Cas2 is a small bacterial CRISPR-associated protein, classed as an endoribonuclease, that works with Cas1 to add new spacers to CRISPR arrays. The site considered here was a face of its beta sheet and the adjoining loops, where hydrophobic side chains lie among polar and charged ones.

The target sequence: MLYIVSYDIPDTPRRTRLSELLKDFGRRVHYSVFECLLADGELDEMLGRIADVVDGGEDSVRVYGVCASCERRLVIIGRGDRTVDEKHYIL

The starting design, a helical minibinder of 91 residues: GPPVLSMAEMHALFEFLLDKHPEYLDMDLDDIDEEELLRAIEEYLRRRGISRRVFYRSLRRHGFGDDPLLFFIVFYIAYRRLGPDAPWWRQ

Modelled complex:
């Protein structure tokens, strides 16, 4: 399944560590944006590794699920924004 | 609830942006001029009578924070991977 990962990390060492770990899951398509094609179980592994790097007070990472036949999904790790469920609004 | 653009309306904006700037389909995403993109977005909002406040609230409601470029990149990737008719756009 395809996931888009966007990160906003002010600290350069942490930002570099995150970008390097994301290369295990996908490729960079834009500054601070990765495209990750994940097999079953890889999403939980990726989210866990992201959470290990992120500073919850300063950083945010957004993970968008992109699927032809499924609902749009968003996971936010770190600072501040609520998890957005498209069902709240689309219905 | 407060007025926001639906996903279908956000998709219509995305389609307007591609029509205005068809060259974006052939560019590296890092080379997209953000100021140019914002000007095109503002033109769309003006033509449709949509305030900037409604647009930015819509970005936040749909998980893009205050980041119009992130909105465009996510929709662009979904467009290239799913095509214009995927259920993803309607949810």
């Amino acid at each position: 399944m395809l996931y888009i990962v966007s990160y906003d990390i002010p600290d350069t060492p942490r930002r570099t560590r995150l970008s390097e770990l994301l290369k295990d899951f996908g490729r960079r398509v834009h500054y601070s944006v990765f495209e990750c094609l994940l097999a079953d179980g890889e999403l939980d592994e990726m989210l866990g590794r992201i959470a290990d790097v992120v500073d919850g007070g300063e950083d945010s990472v957004r993970v968008y699920g992109v699927c032809a036949s499924c609902e749009r999904r968003l996971v936010i790790i770190g600072r501040g924004d609520r998890t957005v469920d498209e069902k709240h609004y689309i219905l | 609830g407060p007025p926001v653009l639906s996903m279908a309306e956000m998709h219509a904006l995305f389609e307007f942006l591609l029509d205005k700037h068809p060259e974006y389909l052939d560019m590296d995403l890092d080379d997209i001029d953000e100021e140019e993109l914002l000007r095109a977005i503002e033109e769309y909002l003006r033509r449709r009578g949509i305030s900037r406040r409604v647009f930015y609230r819509s970005l936040r409601r749909h998980g893009f924070g205050d980041d119009p470029l992130l909105f465009f990149i996510v929709f662009y990737i979904a467009y290239r991977r799913l095509g214009p008719d995927a259920p993803w756009w309607r949810q």

All structures and binding effects described here were computed, and none was measured in an experiment. Each round added mutations to the working design, meaning the best binder so far, and they were carried forward only if predicted binding improved. Mutations always refer to the binder.

Round 1 tried L29Y+F64I+L69F. Binder loop residue L29 lay against target V29 and H30, with a backbone hydrogen bond to H30. In another loop, F64 rested on target Y64, while L69 in helix 5 grazed target H30. The combination was predicted to impair binding severely. No reliable bound structure emerged, so there were no new contacts to read, though the loop substitutions may have fitted their neighbors poorly.

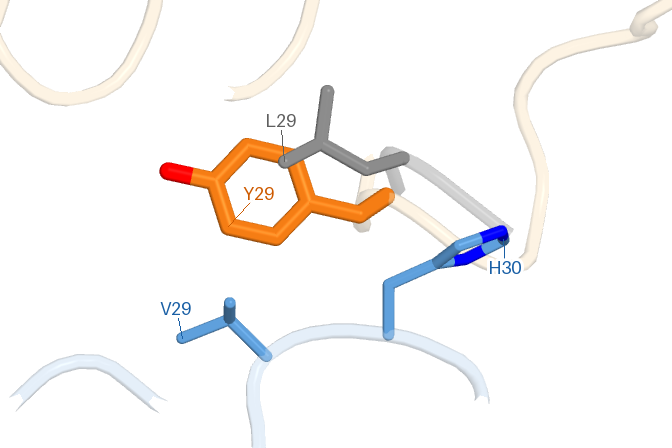
L29Y beside target V29 and H30, with the old side chain in gray, the new one in orange and target residues in blue. In every panel, a dashed line is a polar contact in that particular model; a bond that most other predictions lack is treated as absent in the text.

In round 2, M7A+V74W+P87L changed a helix 1 methionine with no lasting target contact, a helix 5 valine seated on target I4 and Y64, and a loop proline against target A68. Predicted binding was greatly impaired, and the binder could not be placed with confidence. Tryptophan is far larger than valine, which makes crowding against the sheet a plausible cause.

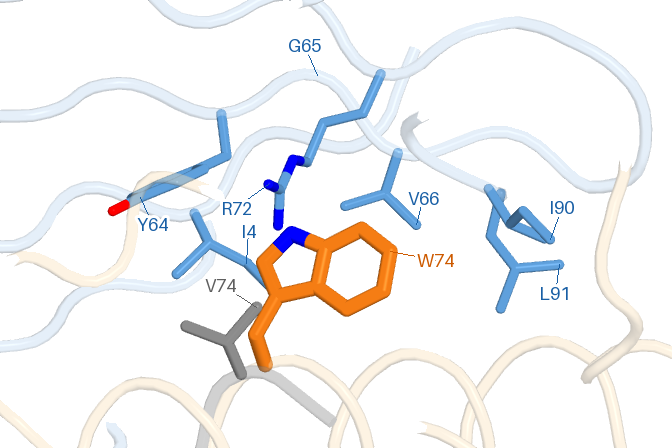
V74W with nearby target residues, including I4, Y64, V66 and R72.

Round 3 paired M7Q+A78L. Binder M7 had no regular partner, and A78 in helix 5 only brushed target V66. The pair was predicted to impair binding sharply and gave no dependable complex. A lightly touching alanine does not always have room to grow, and leucine may have been too big here, although its effect was not isolated.

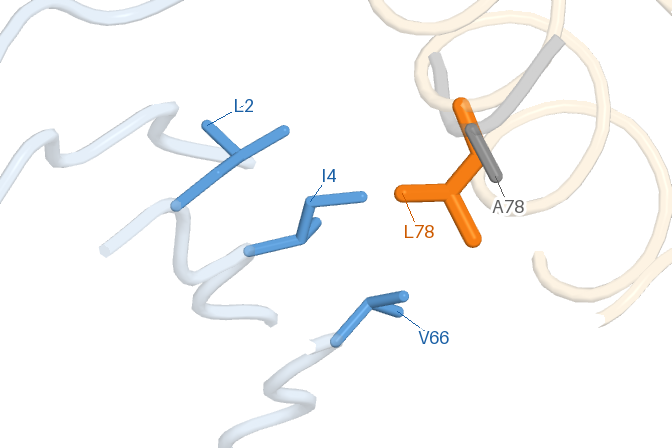
A78L near target L2, I4 and V66.

Round 4 brought H62V+I73S. H62 in helix 4 made no consistent contact, whereas I73 in helix 5 leaned on target H30. Modelled binding was heavily impaired, leaving the bound arrangement uncertain. A small, polar serine would offer the histidine ring much less surface than isoleucine did, which may account for some of the loss.

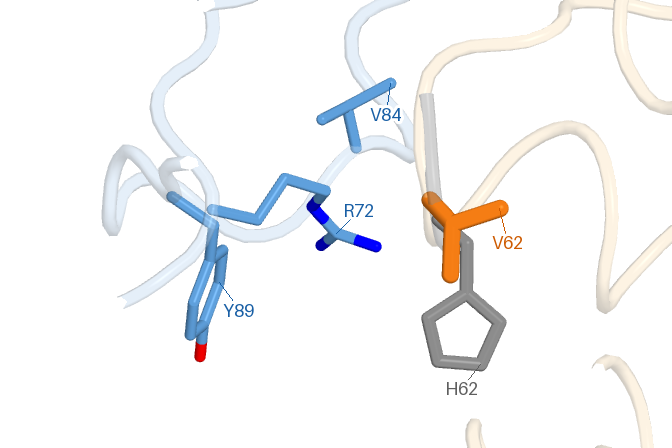
H62V with target R72, V84 and Y89.

L29K+L70Y, in round 5, replaced the loop leucine on target V29 and H30 and a helix 5 leucine on target S6. These mutations were predicted to impair binding strongly. With no trustworthy structure, one can only suspect the cost of putting a charge or a bulky ring where a leucine had fitted.

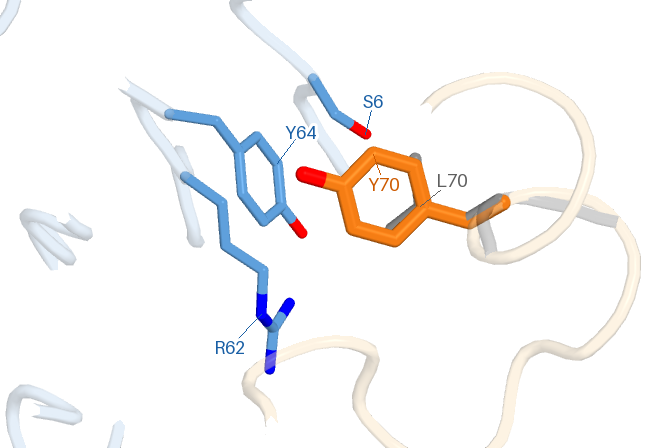
L70Y, overlaid on the earlier design's pose, with target S6, R62 and Y64.

Round 6 tested I77M+W88Y. I77 in helix 5 contacted target I4, and W88 in the binder's tail covered target V66. The prediction was a large impairment of binding, with no convincing placement of the binder. Both swaps look conservative, but methionine is longer and more flexible than isoleucine, and tyrosine covers less area than tryptophan, so shape may have mattered.

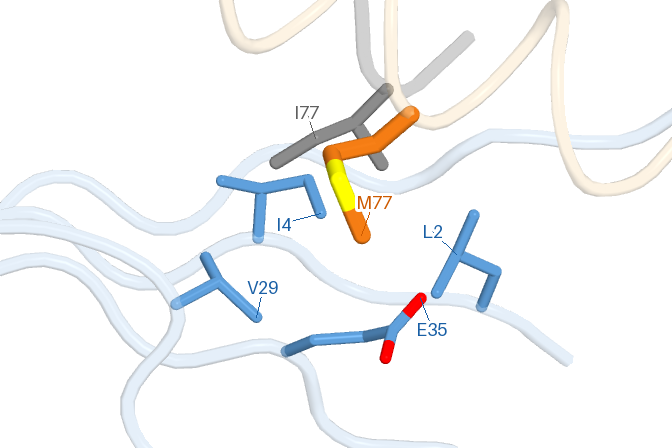
I77M among target L2, I4, V29 and E35.

Round 7 applied I77F+L82W to helix 5, where I77 met target I4 and L82 met target V66. This was predicted to impair binding badly, and the geometry of the complex was unresolved. One or both rings may have held the helix away from the sheet.

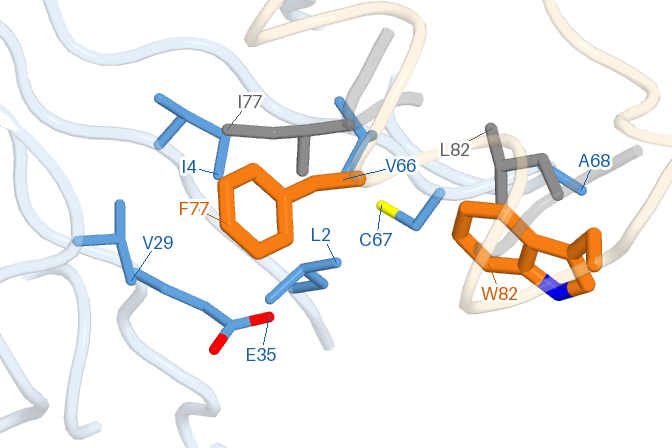
I77F+L82W with target residues including L2, I4, E35 and V66.

Round 8 combined L29R+G65D+V74L. Binder L29 sat on target V29 and H30, loop residue G65 skimmed target R62, and V74 pressed on target I4 and Y64. Computed binding was again severely impaired, without a credible bound structure. New charges, lost glycine flexibility or extra bulk at position 74 could each have contributed. The starting sequence remained the working design.

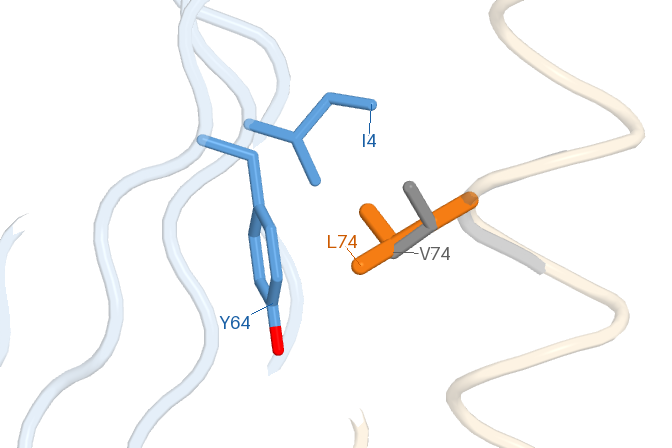
V74L, superimposed on the earlier design's pose, with target I4 and Y64.

Round 9 made Y76I+L82F in helix 5. Y76 had no persistent target contact, and L82 touched target V66. The pair was predicted to improve binding and entered the working design. I76 also stayed off the target, while F82 spread across target L2, V66, C67 and A68. A flat ring probably covered this largely nonpolar patch more fully than leucine, though Y76I may have helped through the binder's own fold.

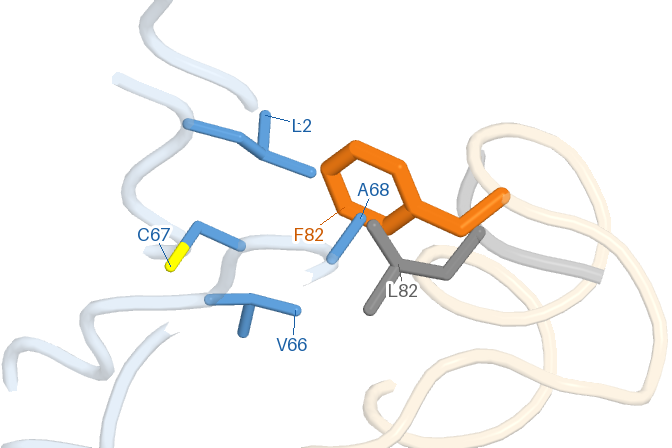
L82F beside target L2, V66, C67 and A68.

Round 10 introduced F64Y+I77V, changing the loop ring that lay on target Y64 and the helix 5 side chain on target I4. Predicted binding improved, and both mutations were kept. Binder Y64 still lay on target Y64. V77 touched target I4, V29 and E35, and neighboring binder A78 settled onto target V66. The smaller valine may have let the helix sit closer, which would fit the poor showing of the variants with methionine or phenylalanine there, but its share cannot be separated from that of F64Y.

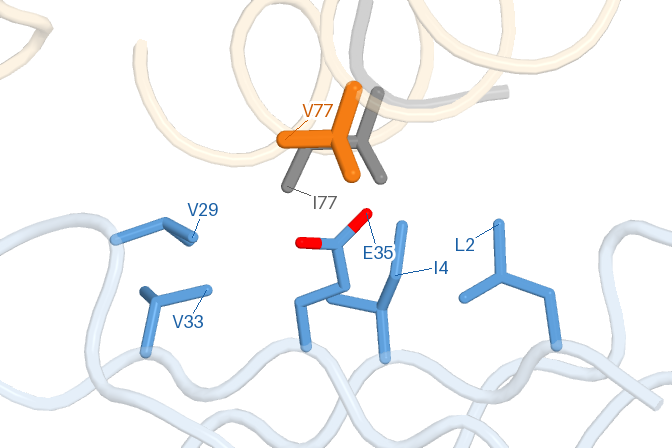
I77V among target L2, I4, V29, V33 and E35.

Round 11 tried L29I+R60M. By now binder L29 held only its backbone hydrogen bond to target H30, and R60 in helix 4 lay against target T83. The mutations were predicted to impair binding greatly. I29 contacted target V29 and H30, and M60 moved to target D81. Other contacts appeared, including binder I73 with target V33, but binder A78 and W88 both left target V66. Uncovering that valine may have outweighed the gains.

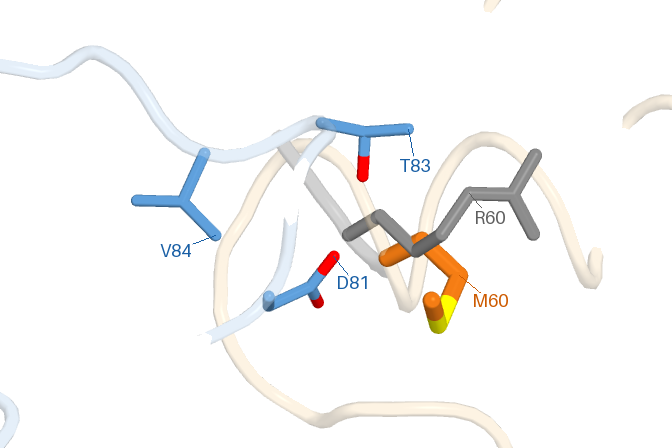
R60M near target D81, T83 and V84.

In round 12, the mutations were D30E+A78R. Binder loop residue D30 formed a salt bridge with target R28 and hydrogen bonds to target H30 and the backbone of Y31, while A78 rested on target V66. A steep impairment of binding was predicted, and no reliable complex was found. Glutamate keeps the charge, but its extra length could have misaligned those bonds. Arginine, like leucine earlier, may also have been too large for position 78.

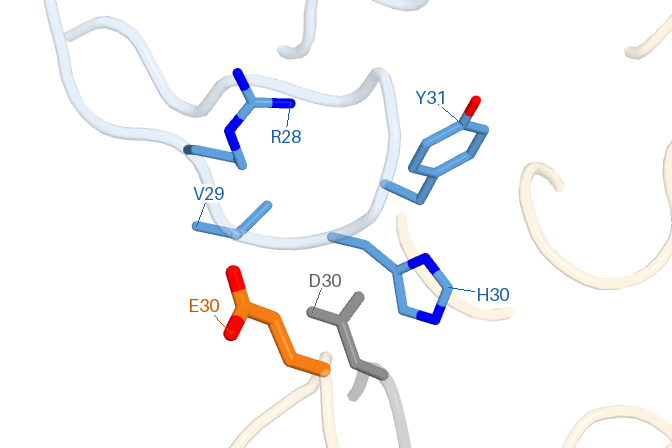
D30E beside target R28, V29, H30 and Y31.

Round 13 tested Y64W+R81Y. Binder Y64 touched target Y64. R81 in helix 5 lay along target L2 and formed a salt bridge with target E35, close to the like charge of target R27. Modelled binding was strongly impaired. W64 kept the same partner and Y81 met target L2 and L37, but the salt bridge was gone. Binder A78 lost target V66, and binder Q91 took over from P87 on target A68. The bulkier rings may have disturbed the binder's seating.

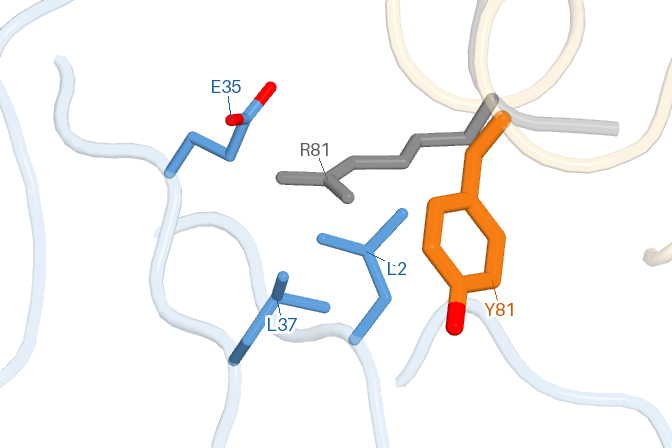
R81Y with target L2, E35 and L37.

Round 14 made H62E+R90K. Binder H62 had only a glancing contact with target Y64, and R90 in the tail had no stable partner. The pair was predicted to impair binding by a wide margin. E62 formed a salt bridge with target R72, and K90 stayed free. The binder also shifted, bringing W88 onto target R72 and taking A78 off target V66, so the new charge pair may have come at the expense of the overall fit.

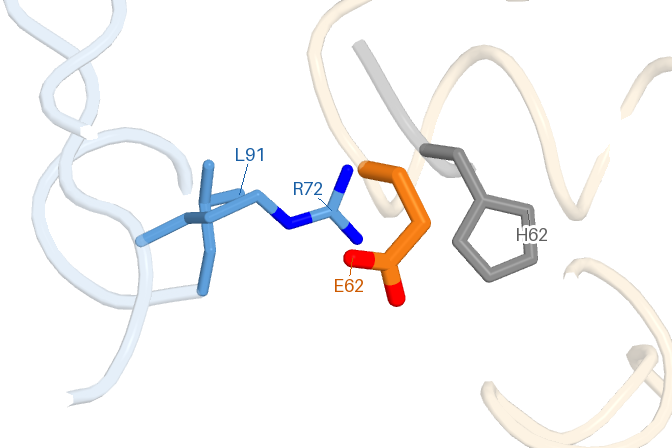
H62E with target R72 and L91.

Round 15 tried H62D+G63Y, changing the same histidine and the adjacent loop glycine, whose backbone hydrogen-bonded to target R62 and Y64. Predicted binding was sharply impaired. D62 paired with target R72, while Y63 reached target L74 and I76 and kept only the backbone bond to target Y64. The binder shifted again, and its V74 and A78 lost target Y64 and V66, respectively. Both variants with an acid at position 62 thus moved, suggesting that the pull toward R72 favored a poorer arrangement.

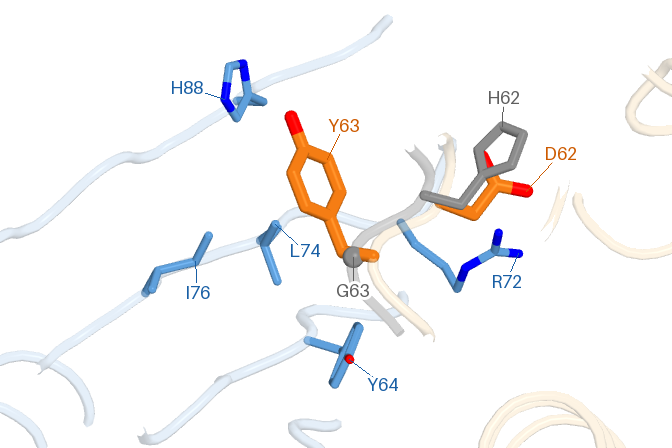
H62D+G63Y with target residues including Y64, R72, L74 and I76.

Round 16 combined R60K+F82Y+P87R. Binder R60 touched target T83, F82 covered target L2, V66 and C67, and P87 met target A68. Predicted binding was essentially unchanged, so the working design stayed as it was. Y82 added target A68 and a hydrogen bond to the backbone of target V66, and R87 made a backbone-to-backbone bond with A68. K60 left T83 and merely grazed target D81 and V84, so gains and losses may have cancelled.

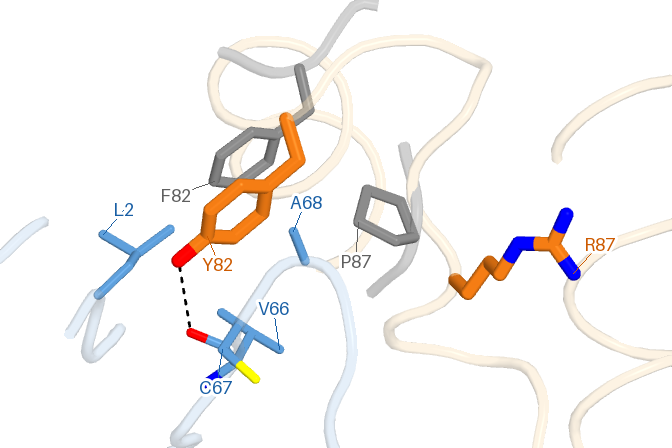
F82Y+P87R beside target L2, V66, C67 and A68.

Round 17 tested H21F+F82Y+P87R, repeating the changes over the target's L2 and V66 to A68 patch alongside one at binder H21, a loop residue without a regular target contact. This set was predicted to improve binding and was adopted. Y82 again covered the patch and bonded to the V66 backbone, R87 only brushed A68, and F21 found no steady partner. Binder M7 and the backbone of H62 engaged target R72, while binder R81 gained target L37 and lost its salt bridge to target E35. The edge over round 16 presumably came from keeping R60, from an indirect effect of F21, or both.

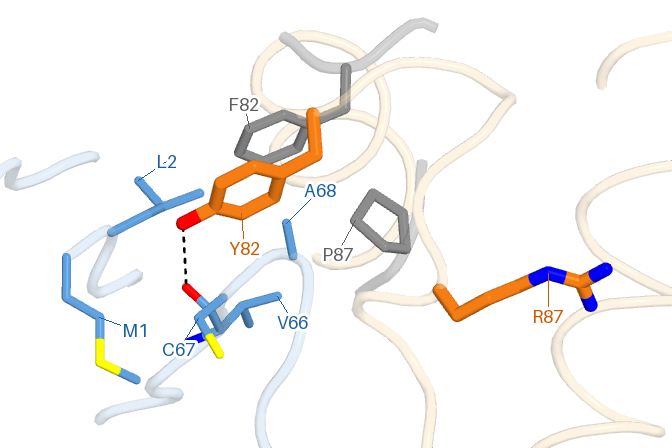
F82Y+P87R with target M1, L2, V66, C67 and A68.

Round 18 introduced R61L+A86S. R61 in helix 4 hydrogen-bonded to the backbone of target T83, lay against target D85 and shared a backbone hydrogen bond with it. A86 in the tail touched target A68. The mutations were predicted to impair binding severely and were dropped. S86 kept its contact, but L61 only skimmed target I90. Binder D30 also stopped packing against target Y31, and binder R90 lost a backbone bond to target R72. Losing arginine's reach and polar tip seems the likelier cause.

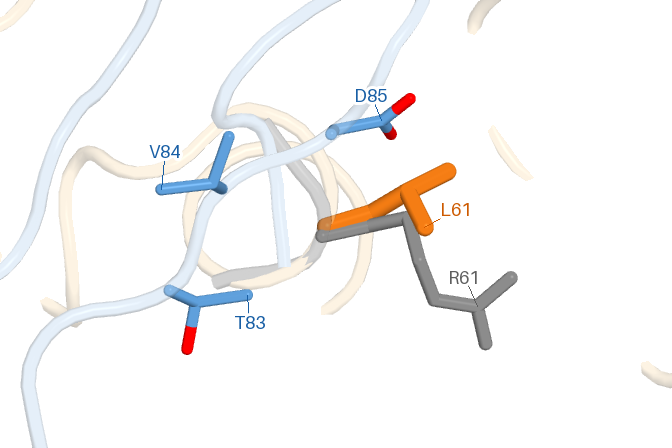
R61L near target T83, V84 and D85.

The best design came from round 17. It carried H21F+F64Y+Y76I+I77V+L82Y+P87R relative to the start, and together these were predicted to improve binding greatly, with a confidently modelled interface.

Its sequence: GPPVLSMAEMHALFEFLLDKFPEYLDMDLDDIDEEELLRAIEEYLRRRGISRRVFYRSLRRHGYGDDPLLFFIVFIVAYRRYGPDARWWRQ

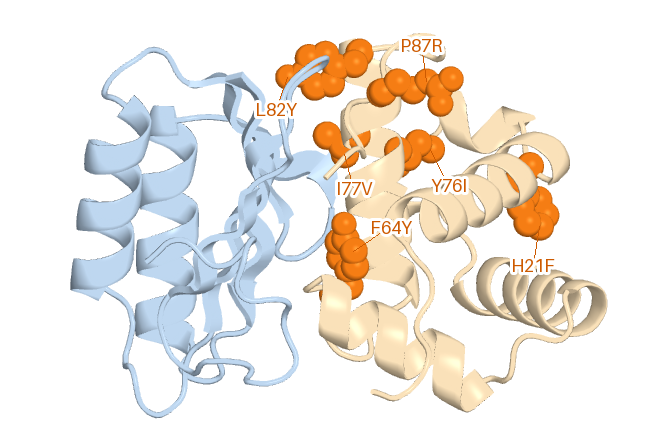
The final complex, with the target in pale blue, the binder in pale orange and side chains that differ from the start as orange spheres.

For this face of Cas2, the predictions favored a closely seated helix 5 with modest nonpolar side chains: binder L70 on target S6, I73 on H30, V74 on I4 and Y64, and V77 on I4 and E35, with alanine at 78. Larger residues suited the helix end and the loops, with binder R81 along target L2 and L37, Y82 over target L2 and V66 to A68, W88 on target V66, and Y64 on the target's own Y64. Around that core, they favored keeping the polar anchors: binder D30 at target R28, H30 and Y31, R61 at target T83 and D85, and the backbone bonds of binder L29 and G63.

The predictions disfavored variants with added bulk at binder positions 70, 74, 77 or 78, an acid at 62, or replacements of those anchors, even when new contacts appeared. Because mutations always came in groups, each of these single-position preferences remains an inference.